User: The target is a bacterial CRM domain-containing protein.

Target sequence: MTGKERAVFRKQANTLTPIFQIGKGDISDNMVEAVDAALEKRELIKLSVLETAGLSARDAAEMLSAATGSEVIQCIGRKFVLYRKREED

Starting nanobody, numbered sequentially along the chain: QVQLVETGGGLVQPGGSLRLSCTASGFTFDDYAMNWVRQAPGKGLEWLSSISWSGKYFLYADSVKGRFTISRDNAKNTLYLQMNSLQPDDTAVYFCAKKAEEPGGRLGLYWGQGTQVTVSS

Structure prediction before any mutation:
């Protein structure tokens, strides 16, 4: 995506509420599947990494975006935002 | 300049094993989570596994879980993939990948040149 497109998504991301929380240990297989489905429905989603998680927000964003074929739009503090365009738009 | 060089591919029989290596240079290796992806003939890219910067956390695709093991050695700037119980459907070019830097990347990942794995039936 272009830098201009990314800037639009970053602005939209500021108003999102996290719909997934990453807690103790790892990103589970069930979470990868759930995130994939959410990206297909919403295209743009926010996740949070709880203080109890050993995984950093940066690692979580990088690993989960690779697993779901999505882009990291924003990673600030313990929250990050993923984007994946649906094929049927 | 970022370089990722995959080695360790080859021809194996079904049920066999291979260990892939990826040597990294041109960036701070232990600042990044690392990934293995593959591309079978005539198919798109398939994500296989990711590992956190420290090597403590990892993910696997369902298709390889239990058979493949990702690891890394930050002192040697090297990423590994141990592949066991290989089947013909595992035939592909295997790439290591990292998140692309914004100035140099458009869609998220930078890949090496890849290494060919062929599993003959």
């Amino acid at each position: 995506m272009t830098g201009k497109e990314r800037a639009v998504f970053r602005k939209q991301a500021n108003t999102l509420t996290p719909i997934f929380q990453i807690g103790k240990g790892d990103i589970s297989d069930n979470m990868v599947e759930a995130v994939d489905a959410a990206l297909e429905k919403r295209e743009l989603i926010k996740l949070s990494v709880l203080e109890t998680a050993g995984l950093s927000a940066r690692d979580a964003a990088e690993m989960l975006s690779a697993a779901t074929g999505s882009e990291v739009i924003q990673c600030i503090g313990r929250k990050f935002v993923l984007y994946r365009k649906r094929e049927e738009d | 300049q970022v370089q990722l060089v995959e080695t360790g591919g080859g021809l194996v029989q079904p049920g066999g094993s291979l260990r892939l290596s990826c040597t990294a240079s041109g960036f701070t290796f232990d600042d990044y989570a690392m990934n293995w992806v593959r591309q079978a003939p005539g198919k798109g890219l398939e994500w296989l596994s990711s590992i956190s910067w420290s090597g403590k956390y990892f993910l696997y695709a369902d298709s390889v879980k239990g058979r493949f093991t990702i690891s890394r050695d930050n002192a040697k700037n090297t990423l590994y993939l141990q592949m066991n119980s290989l089947q013909p459907d595992d035939t592909a070019v295997y790439f290591c990948a990292k998140k692309a830097e914004e100035p140099g990347g458009r869609l998220g990942l930078y890949w090496g040149q890849g290494t060919q794995v062929t599993v003959s039936s």

All structures and binding outcomes here are computed, not measured.

The first variant combines Asp31Ser in CDR1 with Lys99Ile in CDR3. Binder Asp31 has a backbone hydrogen bond with target Arg58, and Lys99 rests against target Glu62. What is the expected effect?

Model: It is expected to diminish binding greatly. No reliable pose emerges, and neither replacement can be blamed alone.

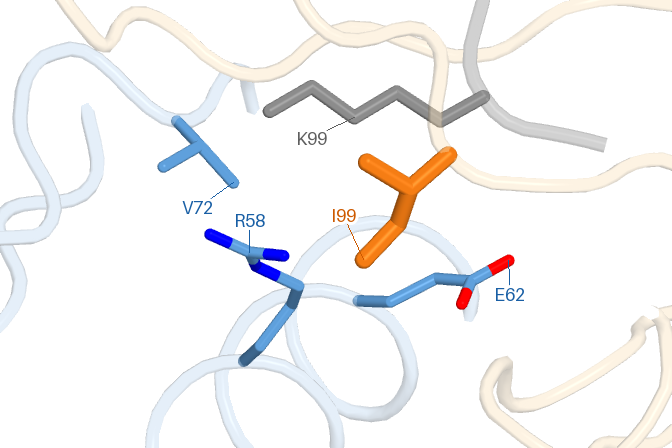
Lys99Ile near target Arg58, Glu62 and Val72, with the old side chain gray, the new one orange and target residues blue. Each close-up shows one of several predicted models, with close polar atoms joined by dashes; a bond that most other predictions lack is treated as absent in the text.

User: Binder Ser50 in CDR2 lies against target Met63. Following Ser50Val, how does the binder compare with the starting design?

Model: It is predicted to bind worse. Its placement is uncertain, but a branched side chain may crowd the methionine.

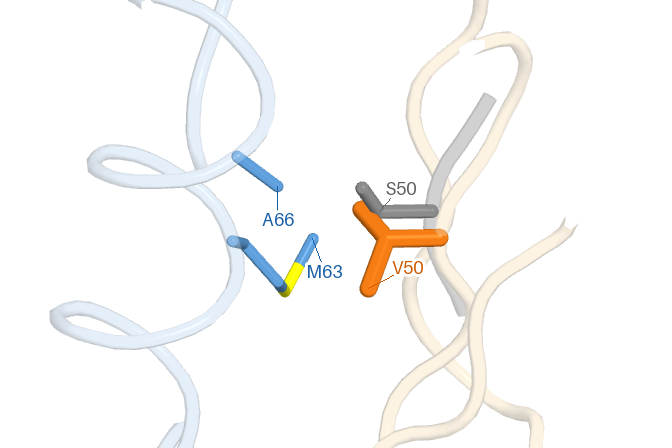
Ser50Val beside target Met63 and Ala66.

User: Is Ser52Val with Lys99Arg an upgrade or a downgrade? Binder Ser52 in CDR2 touches target Asp59, and Lys99 touches target Glu62.

Model: A large predicted downgrade, with no dependable pose. Valine may fit poorly beside the aspartate, though arginine's broader tip could also matter.

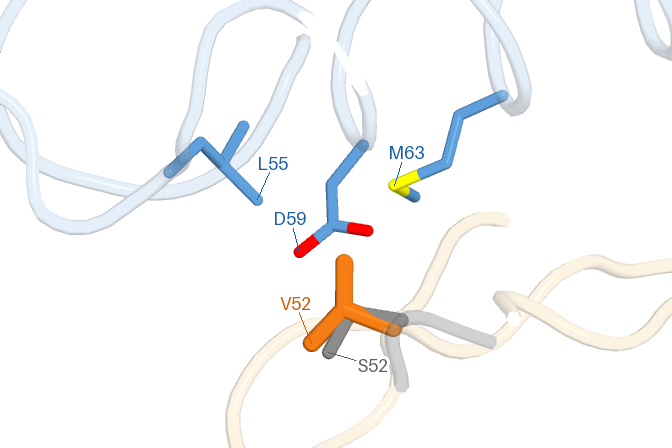
Ser52Val among target Leu55, Asp59 and Met63.

User: Assess whether Tyr32Leu with Ser52Lys damages binding. Binder Tyr32 in CDR1 grazes target Arg58 and Glu62, while Ser52 meets target Asp59.

Model: It does; predicted binding suffers badly, and the pose is unresolved. Lysine could complement the aspartate's charge but may be too long here. Its effect is not separated from the leucine's.

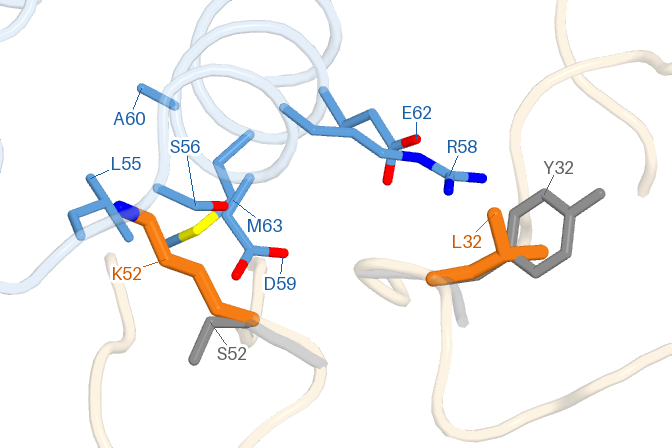
Ser52Lys and Tyr32Leu overlaid on the earlier pose, near target Arg58, Asp59 and Glu62.

User: What should Ala33Gly with Leu107Asn do? Binder Ala33 in CDR1 sits against target Glu62 and makes a backbone hydrogen bond to it; Leu107 in CDR3 brushes target Glu71.

Model: The pair is expected to weaken binding sharply. There is no trustworthy pose, but glycine might loosen the hydrogen-bonding backbone, and losing leucine may contribute.

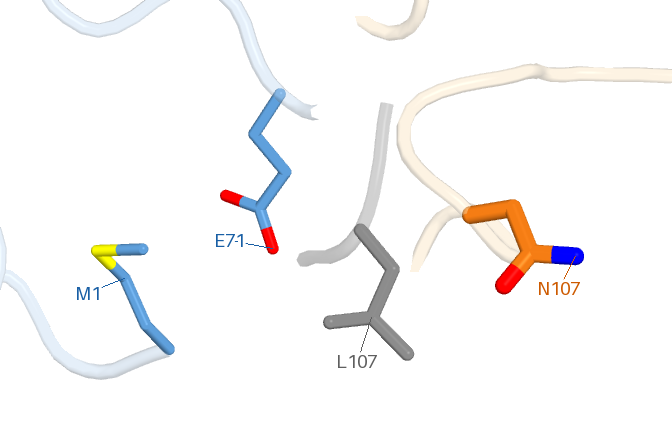
Leu107Asn overlaid on the earlier pose, near target Met1 and Glu71.

User: Ala100Asp and Leu109Phe change CDR3 residues that lack lasting target contacts. How does this variant compare with the incumbent, still the starting design?

Model: It is predicted to bind better and becomes the incumbent. Binder Phe109 reaches target Ala66, while Asp100 finds no steady partner. Binder Tyr32 also settles against target Arg58, and Lys99 hydrogen-bonds to the backbone of target Ser70. The ring plausibly helps by covering a nonpolar spot on the helix, though this variant does not isolate it.

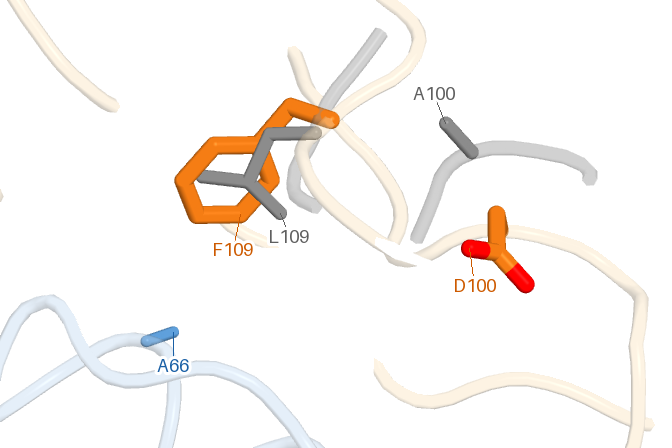
Leu109Phe and Ala100Asp, with target Ala66.

User: Binder Gly104 in CDR3 skims target Arg6. Is Gly104Trp an upgrade or a downgrade?

Model: A predicted downgrade. Tryptophan makes no persistent target contact, so contacts explain little; the loop may prefer glycine's flexibility.

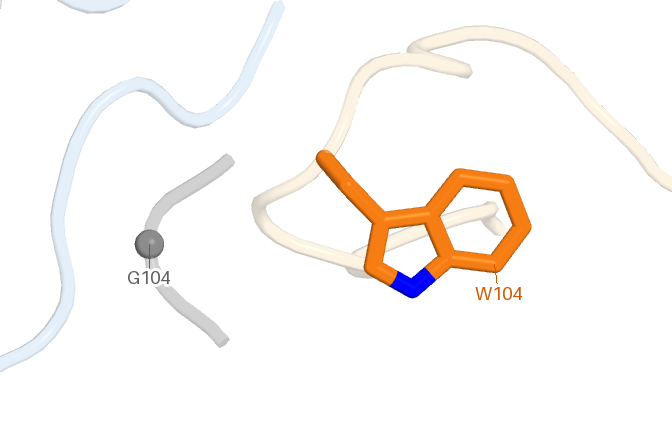
Gly104Trp, with the old binder overlaid on the new pose and no target residue close enough to draw.

User: Does Ser54Asp with Tyr57Asn damage binding? In CDR2, Ser54 has no stable target contact, while Tyr57 lies against target Asp26, Gly54 and Leu55.

Model: It does; modelled binding suffers severely. Without a reliable pose, the cause is unclear and could lie in either replacement or their combination.

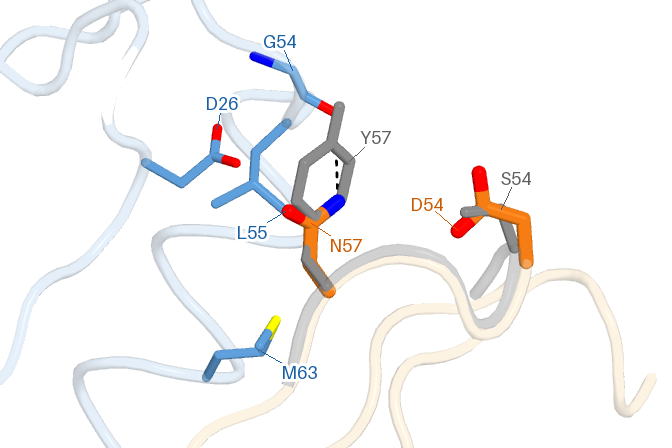
Tyr57Asn and Ser54Asp, with target Asp26, Gly54, Leu55 and Met63.

User: What is expected from Ser52Lys with Gly104Ser? Binder Ser52 contacts target Asp59, and Gly104 just reaches target Arg6.

Model: Much weaker binding is expected, with no settled pose. A second loss involving lysine suggests limited room at binder position 52, although another replacement again accompanies it.

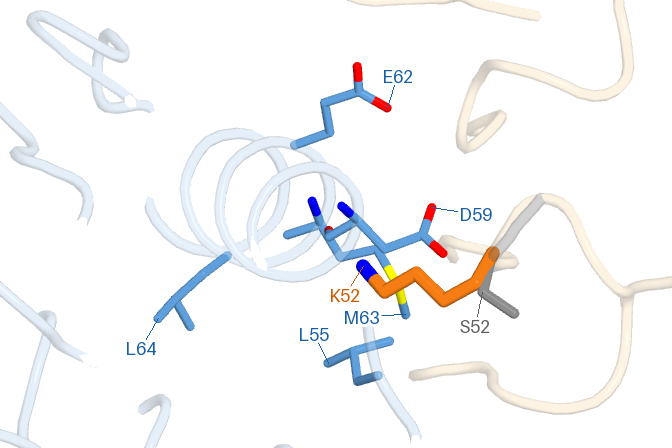
Ser52Lys overlaid on the earlier pose, near target Leu55, Asp59, Glu62 and Met63.

User: Binder Trp53 in CDR2 presses against target Asp59 and makes two hydrogen bonds to it, one through the backbone. How does Trp53Ser compare with the incumbent?

Model: It is predicted to bind far better and is carried forward. Serine keeps both hydrogen bonds, and binder Leu59 gains contact with target Val32. A small hydroxyl side chain suits a carboxylate, and shedding the bulky ring may let CDR2 seat more closely.

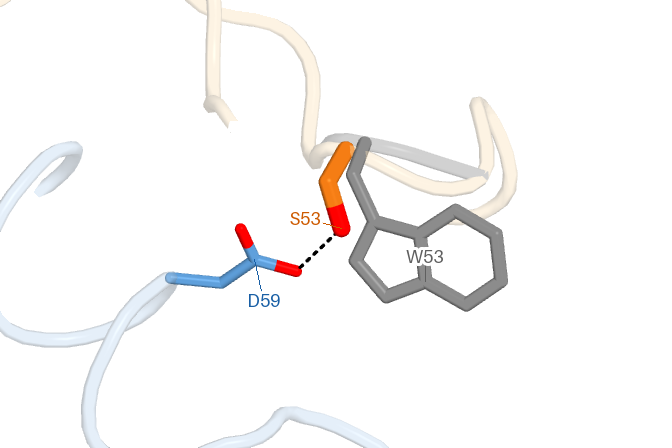
Trp53Ser beside target Asp59.

User: Is Tyr32Phe with Gly105Pro an upgrade or a downgrade? Binder Tyr32 now lightly touches target Arg58, Asp59 and Glu62; Gly105 in CDR3 has no regular partner.

Model: Neither; a predicted sideways move, so the incumbent stays. Binder Phe32 leans on target Arg58, and Glu101 gains a backbone hydrogen bond with target Arg6. However, binder Tyr57 loses contact with target Asp26, and Lys99 loses a hydrogen bond to target Ser65. These changes may cancel.

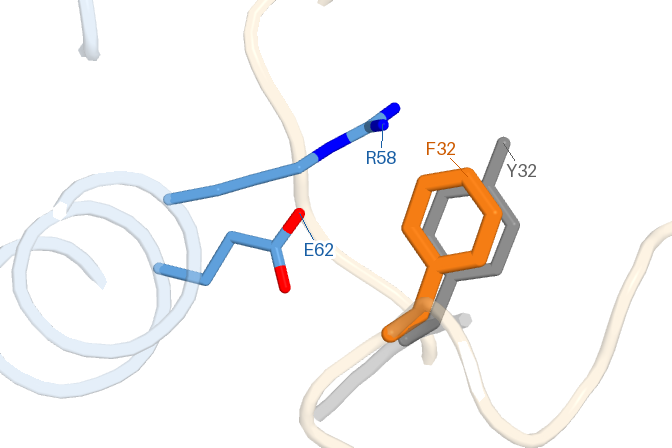
Tyr32Phe near target Arg58 and Glu62.

User: Assess whether Ser54Asp alone damages binding. Binder Ser54 now grazes target Asp59.

Model: It doesn't; predicted binding is stable, and the incumbent remains. The new aspartate sits near target Asp59, and binder Asp62 nears target Glu33, both like-charge pairings. Binder Tyr57 trades contact with target Asp26 for a hydrogen bond to the backbone of target Ala53, and binder Leu59 reaches target Ser28, perhaps offsetting the repulsion.

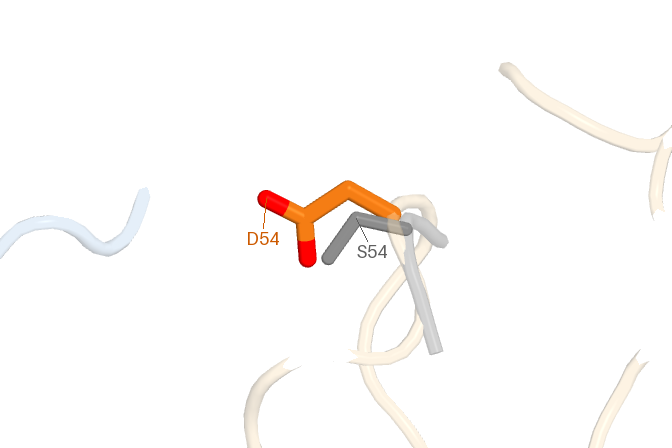
Ser54Asp, with no target residue close enough to draw.

User: What is the expected effect of Ala33Tyr with Leu59Phe? Binder Ala33 touches and hydrogen-bonds to target Glu62, while Leu59 in CDR2 nestles among target Ile27, Val32 and Met63.

Model: Binding is expected to fall steeply, and no convincing pose forms. Either aromatic ring could overfill a site that suits a smaller side chain.

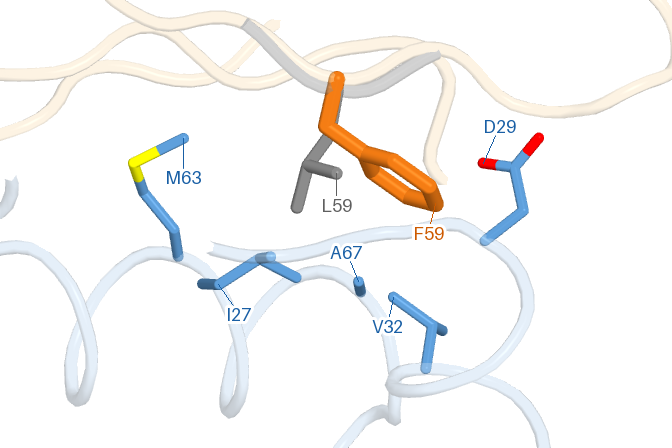
Leu59Phe overlaid on the earlier pose, near target Ile27, Val32 and Met63.

User: How does Tyr57Asn with Asp100Ala compare with the incumbent? Binder Tyr57 covers target Asp26, Gly54 and Leu55, while Asp100 has no consistent target contact.

Model: It is predicted to bind better, and both replacements are kept. Binder Asn57 hydrogen-bonds to target Asp26 and still touches target Leu55. The restored Ala100 has no steady partner, and binder Lys99 loses its hydrogen bond to target Ser65. The amide may suit the aspartate, but removing a charge could also help. Since Tyr57Asn fares badly alongside Ser54Asp when the binder has Trp53 and Asp100, context appears to matter.

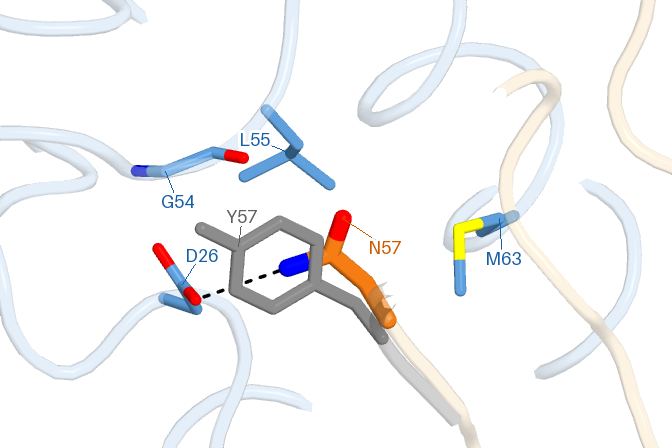
Tyr57Asn with target Asp26, Gly54, Leu55 and Met63.

User: Is Ser52Phe with Ser53Arg an upgrade or a downgrade? Binder Ser52 rests on target Asp59, and Ser53 hydrogen-bonds to it.

Model: A large predicted downgrade, with no credible pose. Two bulky side chains probably obstruct the approach to the aspartate, though their shares are unknown.

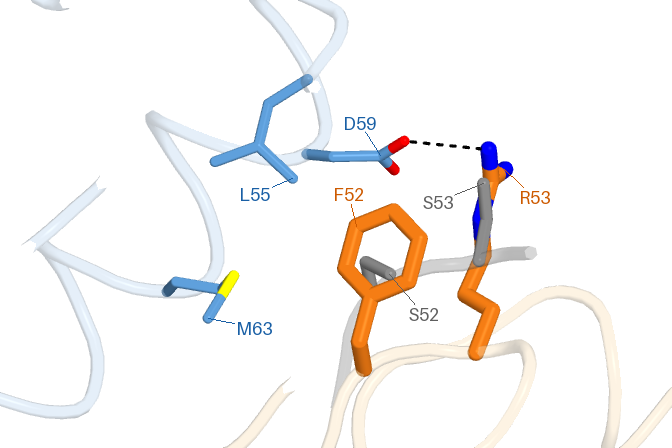
Ser52Phe and Ser53Arg near target Leu55, Asp59 and Met63.

User: Binder Asp31 now only brushes target Arg58. Does Asp31Ile damage binding?

Model: It doesn't; computed binding is about the same, and the incumbent stays. Isoleucine merely skims target Arg58 and Asp59, suggesting a peripheral position in this design.

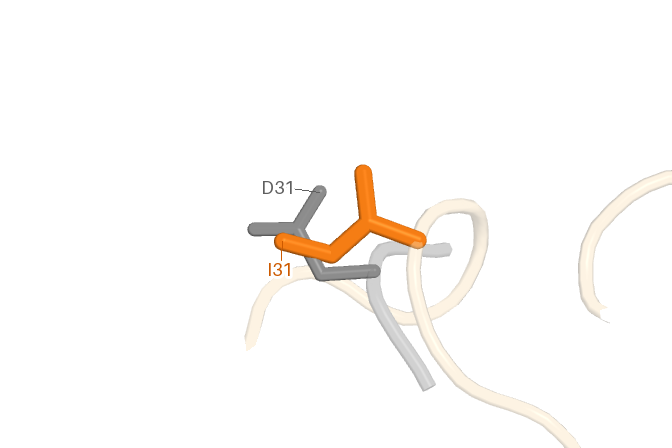
Asp31Ile, with no target residue close enough to draw.

User: Which design is best overall, and what does this target want?

Model: The best carries Trp53Ser, Tyr57Asn and Leu109Phe. It is predicted to bind far better than the start, with a confidently modelled interface.

Final sequence: QVQLVETGGGLVQPGGSLRLSCTASGFTFDDYAMNWVRQAPGKGLEWLSSISSSGKNFLYADSVKGRFTISRDNAKNTLYLQMNSLQPDDTAVYFCAKKAEEPGGRLGFYWGQGTQVTVSS

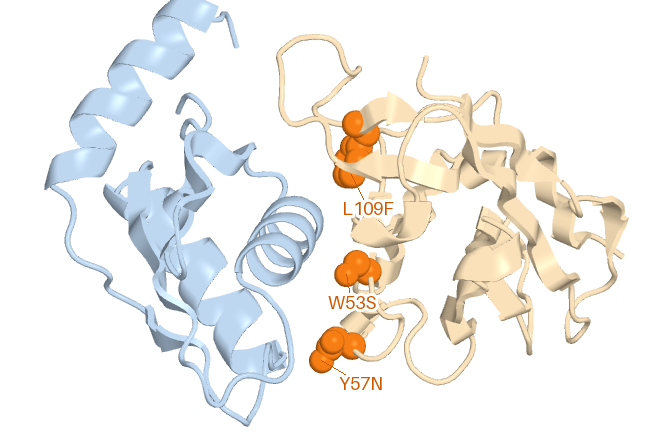
The final complex, with the target pale blue, the binder pale orange and side chains differing from the start as orange spheres.

The predictions favor small residues against the target helix: binder Ser52 and Ser53 at target Asp59, Ala33 at target Glu62, and Ser50 at target Met63. Larger nonpolar side chains cover the neighboring surface, with binder Leu59 on target Ile27, Val32 and Met63, framework Trp47 on target Ala66 and Ala67, and Phe109 on target Ala66.

Polar partners complete the modelled interface. Binder Asn57 hydrogen-bonds to target Asp26 and Lys99 to the backbone of target Ser70, while binder Lys65 and Glu101 form salt bridges with target Asp29 and Arg58, respectively.

The predictions disfavor bulk at binder position 53, valine at 50 and tryptophan at 104. On evidence from paired replacements only, they also discourage enlarging binder Ser52 or Leu59 and replacing Ala33 or Lys99.